A nanobody against an ASCH domain-containing protein from Microterricola

The site on this ASCH domain-containing protein from Microterricola posed a mixed chemical problem. Its helices and loops presented aromatic rings among acidic and small polar side chains, so a binder had to cover nonpolar surface while accommodating groups that are costly to remove from water.

Target sequence: MSFPTVDGLRTMELGHPGSSRTFLNDCVLNGTKRATAGLLSEYVDEGEPWEHVGERMVLVDDDTQPLGTIEITRVEETTFAEVTWEFAAAEGEGYADLAEWRSTHVEFWARSGDTVTDDTPVLCIYFDLISRGGVLHPAG

Starting nanobody sequence: QVQLQESGGGLVQPGGSLRLSCAASGTIVSEVLMGWYRQAPGKERELVASINFKGRIVYAESVEGRFTISRDNVKNTLYLQMNSLKPEDTAMYYCRDFEGDSWGQGTQVTVSS

Structure prediction before any mutation:
């Protein structure tokens, strides 16, 4: 199934719906959150291509309303055990160390029914906020 | 029935300091995600700082190193210590309980030269 688009750009839906998504979105909008992680199995299950460098995406709320436009700056495939502190810090969620990042993500993915192990493939996606509000398409 | 009451705003010169307080009832500040937002004239509200139930803190880039969020669990009060204030920090500041989706009425901070 294709994921939703806004004005021809793929959407980014952070976290679980509700207060968690609101918080994560506000971290992107205030400049602190510059990265997110996904499980490679989710891309396979959804039939969805990876994000790519230079791709612009629309950050959305629970009602698919545009909050801003991000641009993907770096995409890295790794394993759960090999996620770096550089990435965990770029998530902008206040993690003190990698152990906290790992325990939080074990719990996060377990809520979706996913069991992660050291070898589980993870996609680490970095981005910048380009604009707040509506959609800003790439230049020409 | 969450009620949040901000105080501690005022007029201050650049480089000055203020401490904002948010007295809470109907929620327990140590058990939920709490945050400070600000809204300057003509702008949307912006998350400035947050603290979750485990004590994990996030700051906006524009205030990191200058502002400190904290809480007093006995008084059930959230704080924002604001140091090295700049004119761009001028805004109405709001306290938020994310779980109850509740806001205070705000306290004005004005930094003028």
């Amino acid at each position: 199934m294709s994921f939703p688009t806004v004005d021809g750009l793929r959407t980014m839906e952070l976290g679980h719906p509700g207060s968690s998504r609101t918080f994560l979105n506000d971290c992107v909008l205030n400049g602190t959150k510059r990265a997110t992680a996904g499980l490679l199995s989710e891309y396979v299950d959804e039939g969805e291509p990876w994000e790519h460098v230079g791709e612009r995406m629309v950050l959305v709320d629970d009602d698919t309303q545009p909050l801003g436009t991000i641009e993907i700056t770096r995409v890295e495939e790794t394993t759960f055990a090999e996620v770096t502190w550089e990435f965990a810090a770029a998530e902008g969620e206040g993690y003190a160390d990698l152990a906290e990042w790992r325990s939080t993500h074990v719990e996060f993915w377990a809520r979706s029914g996913d069991t992660v192990t050291d070898d589980t493939p993870v996609l680490c996606i970095y981005f910048d906020l380009i604009s707040r509000g509506g959609v800003l398409h790439p230049a020409g | 029935q969450v009620q949040l009451q901000e105080s501690g705003g005022g007029l201050v010169q650049p480089g000055g300091s203020l401490r904002l307080s948010c007295a809470a009832s109907g929620t327990i500040v140590s058990e939920v995600l709490m945050g400070w937002y600000r809204q300057a004239p003509g702008k949307e509200r912006e998350l400035v700082a947050s603290i979750n139930f485990k004590g994990r803190i996030v700051y906006a880039e524009s205030v990191e190193g200058r502002f400190t969020i904290s809480r007093d669990n006995v008084k059930n009060t959230l704080y924002l210590q604001m140091n090295s204030l700049k004119p761009e920090d001028t805004a109405m500041y709001y306290c938020r309980d994310f779980e109850g989706d509740s806001w205070g009425q705000g306290t004005q901070v004005t930094v003028s030269s």

All structures and binding effects described here were model predictions, not experimental findings. Residues were numbered sequentially along each chain, without an antibody numbering scheme.

Initially, nanobody residues L33, L47, V58 and F98 surrounded target F23, while the nanobody's Y37 and R96 made polar contacts with target D26. R56, in the nanobody's CDR2 loop, lay along target residues E93 to Y95. Each candidate was made from the best design so far, called the parent sequence, and replaced it only if predicted binding improved.

The first candidate changed S to Y at position 50 and Y to K at position 59, and predicted binding was greatly reduced. These CDR2 residues had only grazed target F23 and T32, respectively. Tyrosine may have been too bulky beside F23, but no reliable bound structure emerged to confirm this.

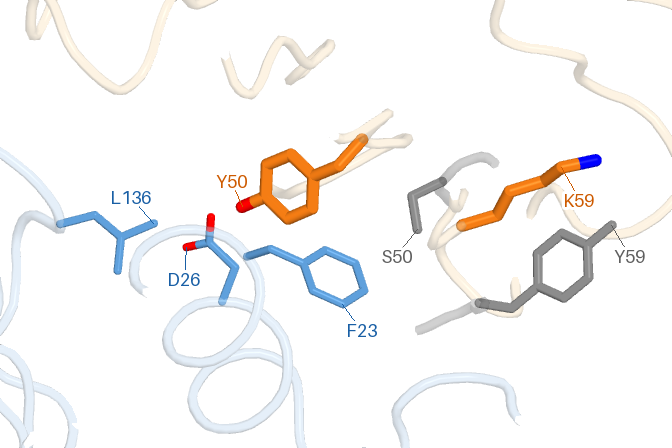
S to Y at position 50 and Y to K at position 59, with old side chains gray, new ones orange, and target F23, D26 and L136 blue. In every panel, a dashed line is a polar contact in that particular model; the text goes by what most predictions agree on, which may be fewer bonds.

Changing S to K at position 50 and Y to R at position 59 was also predicted to weaken binding severely. The nanobody's placement became uncertain. A long, charged lysine plausibly suited the space beside target F23 poorly, although the arginine could have contributed.

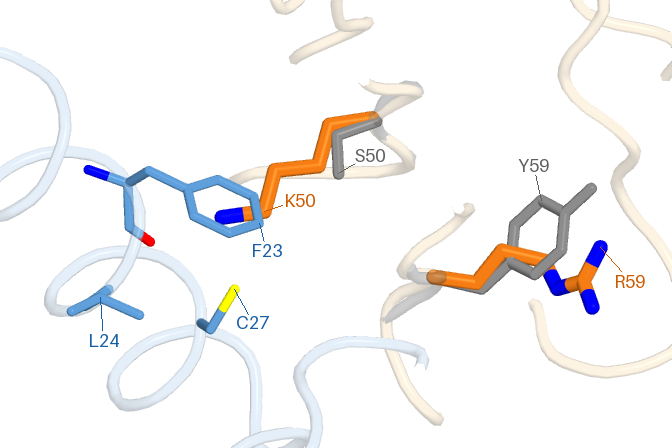
S to K at position 50 and Y to R at position 59, with target F23, L24 and C27.

With R to Q at position 56 and I to V at position 57, predicted binding fell sharply. R56 had hydrogen-bonded to the target's E93 backbone, rested against G94 and Y95, and formed a salt bridge with E100, whereas I57 merely brushed target G94. The new complex was uncertain, but a shorter, neutral glutamine could not supply that charge pairing.

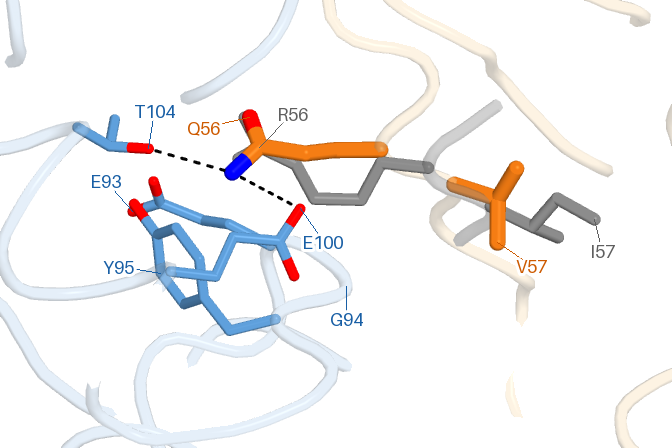
R to Q at position 56 and I to V at position 57, with target E93, G94, Y95 and E100.

The next candidate combined S to K at position 50 with F to N at position 98 and had far weaker predicted binding. No dependable pose was found. Both changes bordered target F23, and adding a charge while removing the CDR3 loop's aromatic ring probably spoiled its nonpolar surroundings.

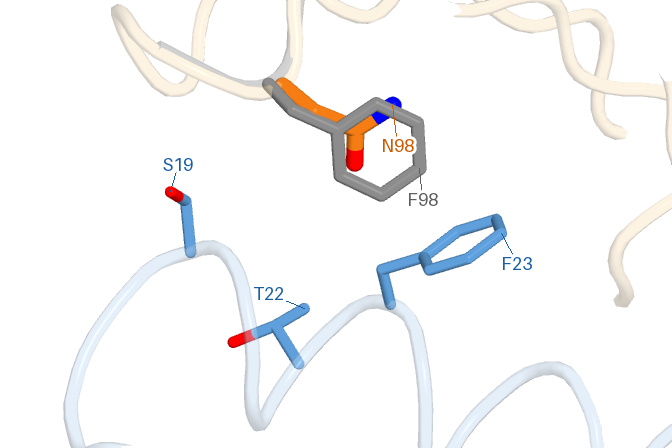
F to N at position 98, with target S19, T22 and F23.

Changing L to W at position 33 and R to H at position 56 greatly reduced predicted binding, leaving the new contacts unresolved. In CDR1, tryptophan may have crowded target F23 where leucine had fitted. Histidine, short and mostly uncharged, was also an unlikely substitute for arginine opposite target E100.

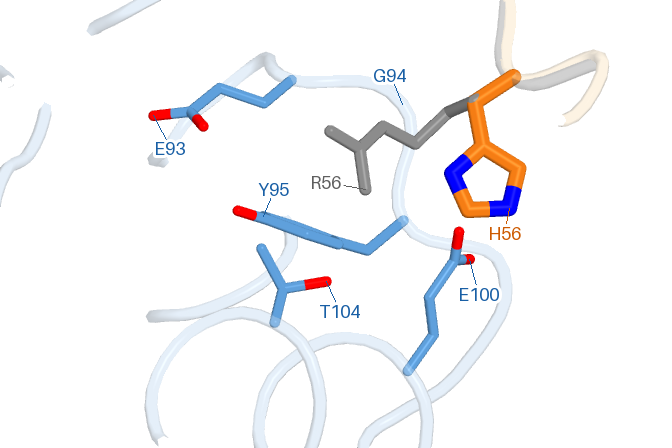
R to H at position 56, with target E93, Y95 and E100.

With F to Y at position 98 and E to D at position 99, predicted binding improved. The tyrosine kept the ring contact with target F23, met T22 and hydrogen-bonded to D26. The shorter aspartate preserved the hydrogen bond to target S19. Either CDR3 change could have supplied the gain, and both entered the parent sequence.

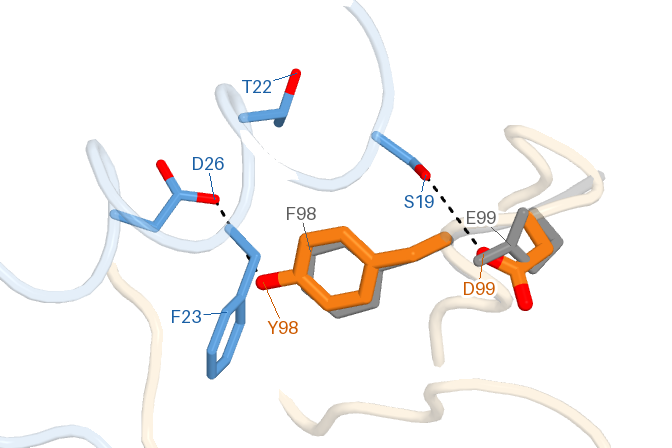
F to Y at position 98 and E to D at position 99, with target S19, T22, F23 and D26.

A candidate carrying R to Y at position 56 and I to V at position 57 was predicted to bind much more weakly. In the parent sequence, R56 now also hydrogen-bonded to target T104. Losing arginine's network seemed a likelier cause than trimming the marginal I57, though the candidate could not be placed reliably.

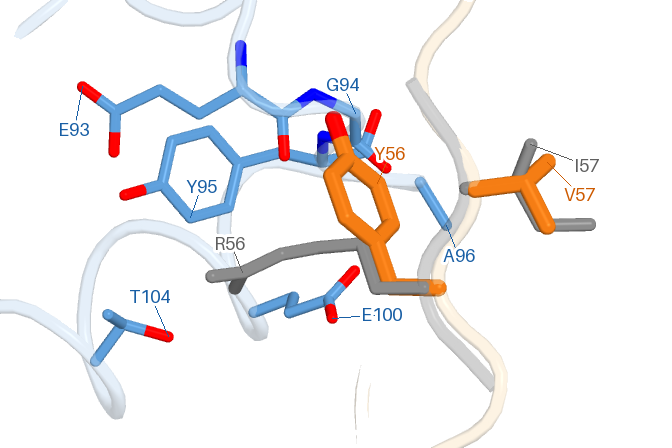
R to Y at position 56 and I to V at position 57, with target G94, Y95, E100 and T104.

Pairing L to I at position 33 with R to Y at position 56 sharply reduced predicted binding. Isoleucine still met target F23. Tyrosine lay against target G94, Y95 and E100 and hydrogen-bonded to T104, but the salt bridge and E93 backbone bond disappeared, suggesting that packing could not replace them. Nanobody R45 also lost a backbone hydrogen bond with target R132, and nanobody L47 no longer pressed against F23.

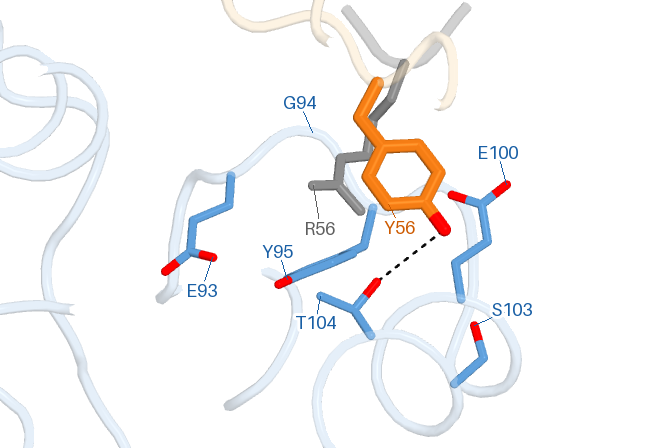
R to Y at position 56, with target G94, Y95, E100 and T104.

Changes of L to W at position 33 and Y to F at position 59 were predicted to weaken binding greatly. Tryptophan reached target S20 as well as F23, and phenylalanine, like tyrosine, skimmed target T32. Nanobody Y98 gained contact with target S19, while R56 lost its bond to target T104. These modest shifts did not readily explain so large a loss.

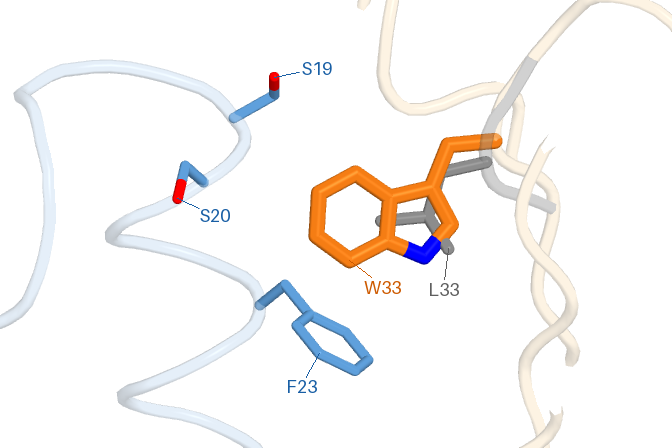
L to W at position 33, with target S19, S20 and F23.

Predicted binding for V to S at position 58 with D to N at position 99 was far lower, and no trustworthy complex resulted. Valine had nestled against target F23 and E93, and serine offered less nonpolar surface. Asparagine could in principle still hydrogen-bond to target S19, but the effect of its missing charge was not isolated.

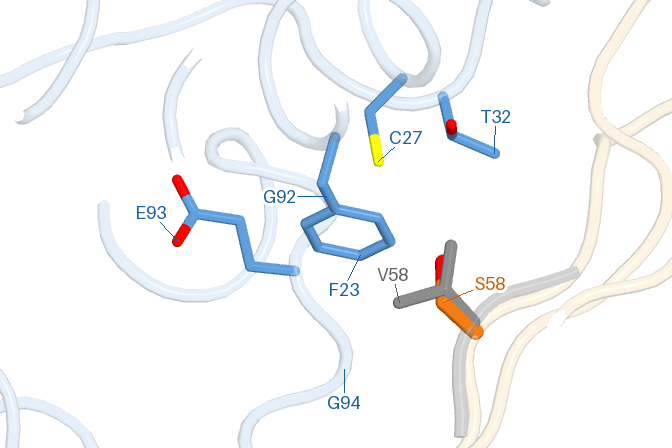
V to S at position 58, with target F23, T32 and E93.

Changing S to L at position 50 and V to K at position 58 severely reduced predicted binding. Both original residues had fitted against target F23 in the parent sequence. Their larger replacements may have overfilled that space or buried a charge, although their arrangement remained uncertain.

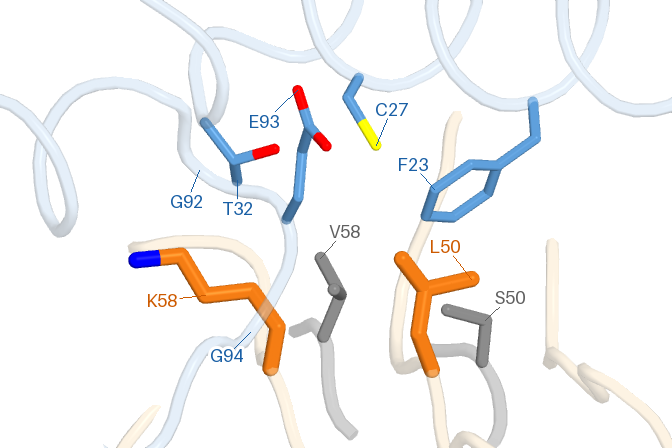
S to L at position 50 and V to K at position 58, with target F23, C27 and E93.

The combination of R to E at position 56 and Y to N at position 59 gave much weaker predicted binding and no credible pose. Glutamate put a negative charge where arginine had paired with target E100, making repulsion plausible. Altering the light contact with target T32 may also have mattered.

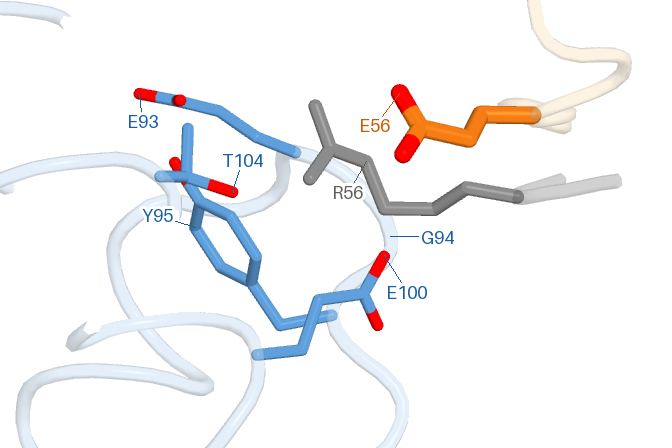
R to E at position 56, with target E93, Y95 and E100.

With S to Y at position 50 and R to L at position 56, predicted binding again dropped steeply. The bound geometry was unresolved, but either change offered an explanation: tyrosine added bulk beside target F23, and leucine's side chain could form none of arginine's polar bonds.

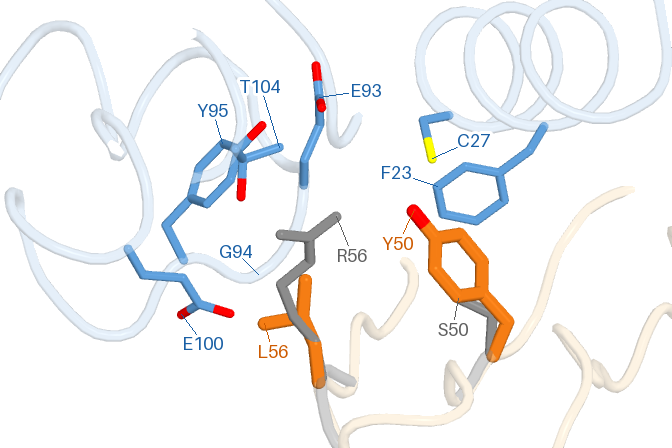
S to Y at position 50 and R to L at position 56, with target F23, E93 and E100.

Changing F to H at position 53 and Y to F at position 98 was predicted to strengthen binding. Neither residue at position 53 touched the target consistently. F98 stayed against target T22 and F23 but gave up the hydrogen bond to D26, and nanobody E44 lost a salt bridge with target R132. The contacts did not explain the gain, though they suggested that the tyrosine hydroxyl was dispensable. Both changes were carried forward.

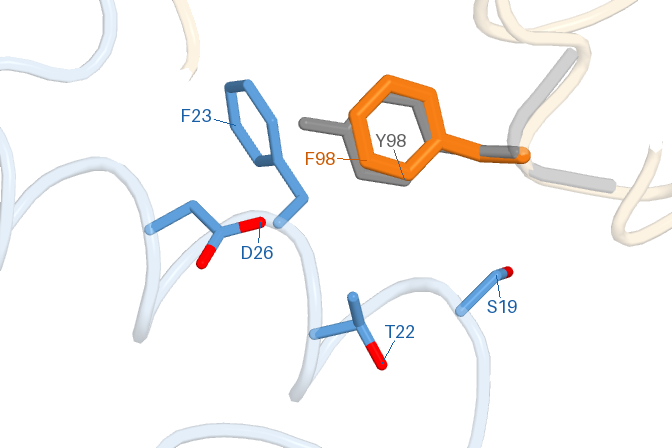
Y to F at position 98, with target T22, F23 and D26.

A candidate with H to F at position 53 and I to T at position 57 had reduced predicted binding. Position 53 still lacked a steady partner, and threonine brushed target G94 as isoleucine had. An effect on CDR2 shape was possible, but the contacts revealed no cause.

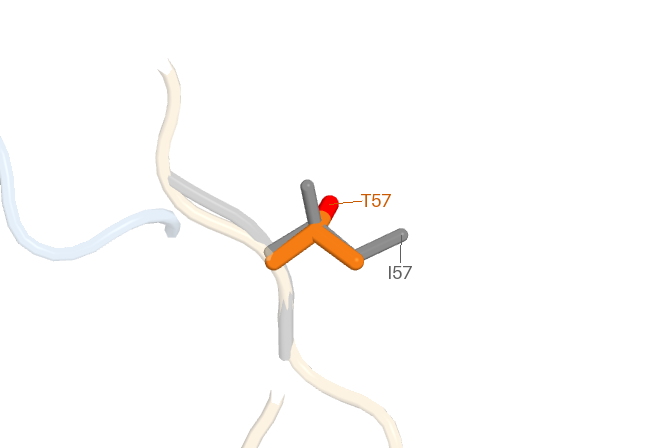
I to T at position 57, with no target residue near enough to be drawn.

Changing K to L at position 54 and R to N at position 56 caused a large fall in predicted binding. Lysine's salt bridge with target E107 gave way to a glancing contact with T104. Of arginine's network, asparagine retained only the packing against target Y95. The loss probably reflected removal of positive charge facing this acidic patch.

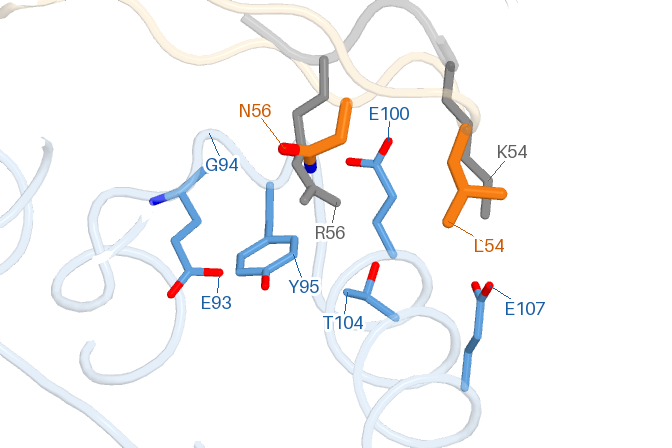
K to L at position 54 and R to N at position 56, with target Y95, E100, T104 and E107.

With I to V at position 57 and R to L at position 96, predicted binding was greatly reduced. Valine kept the faint contact with target G94. R96 had only skirted target T22 and D26 in the parent sequence, and leucine made no consistent contact. Nanobody K54 also lost its salt bridge with target E107, so longer-range electrostatics or a shifted fit may have been involved.

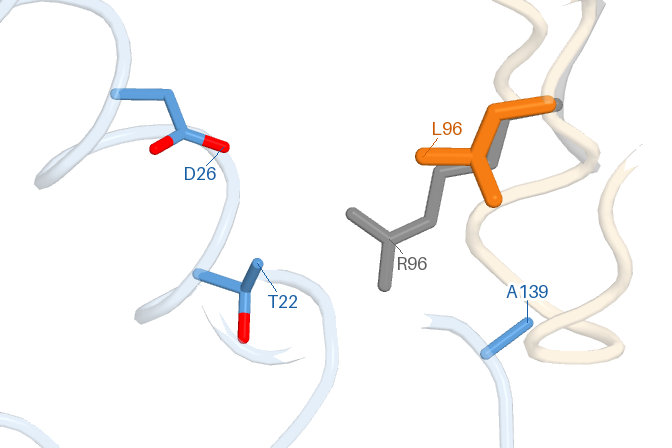
R to L at position 96, with target T22, D26 and A139.

The best design was the candidate that introduced H53 and restored F98. It differed from the start only by F to H at position 53 and E to D at position 99, yet its predicted binding was greatly improved and its interface was confidently modelled.

Final sequence: QVQLQESGGGLVQPGGSLRLSCAASGTIVSEVLMGWYRQAPGKERELVASINHKGRIVYAESVEGRFTISRDNVKNTLYLQMNSLKPEDTAMYYCRDFDGDSWGQGTQVTVSS

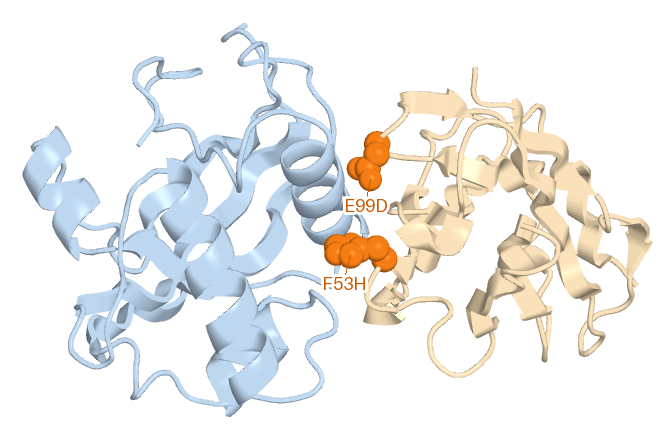
The whole final complex, with the target pale blue, the nanobody pale orange and side chains differing from the start as orange spheres.

Overall, the predictions favored a close-fitting, mostly nonpolar collar around target F23, built from nanobody L33, L47, V58, a small S50 and an aromatic ring at position 98. At the acidic patch they favored positive side chains, with R56 reaching target E100, T104 and the E93 backbone, and K54 meeting target E107. Nanobody Y37, D99 and L47 supplied hydrogen bonds to target D26, S19 and N30, respectively, the last through backbone. The favored design also held H53 and R96, whose roles were less clear.

Because changes came in pairs, these individual preferences remained inferences. The choices to avoid appeared to be added bulk at positions 33 and 50, polar replacements for V58 or the ring at position 98, loss of positive charge at positions 54 and 96, and, most consistently, replacement of R56.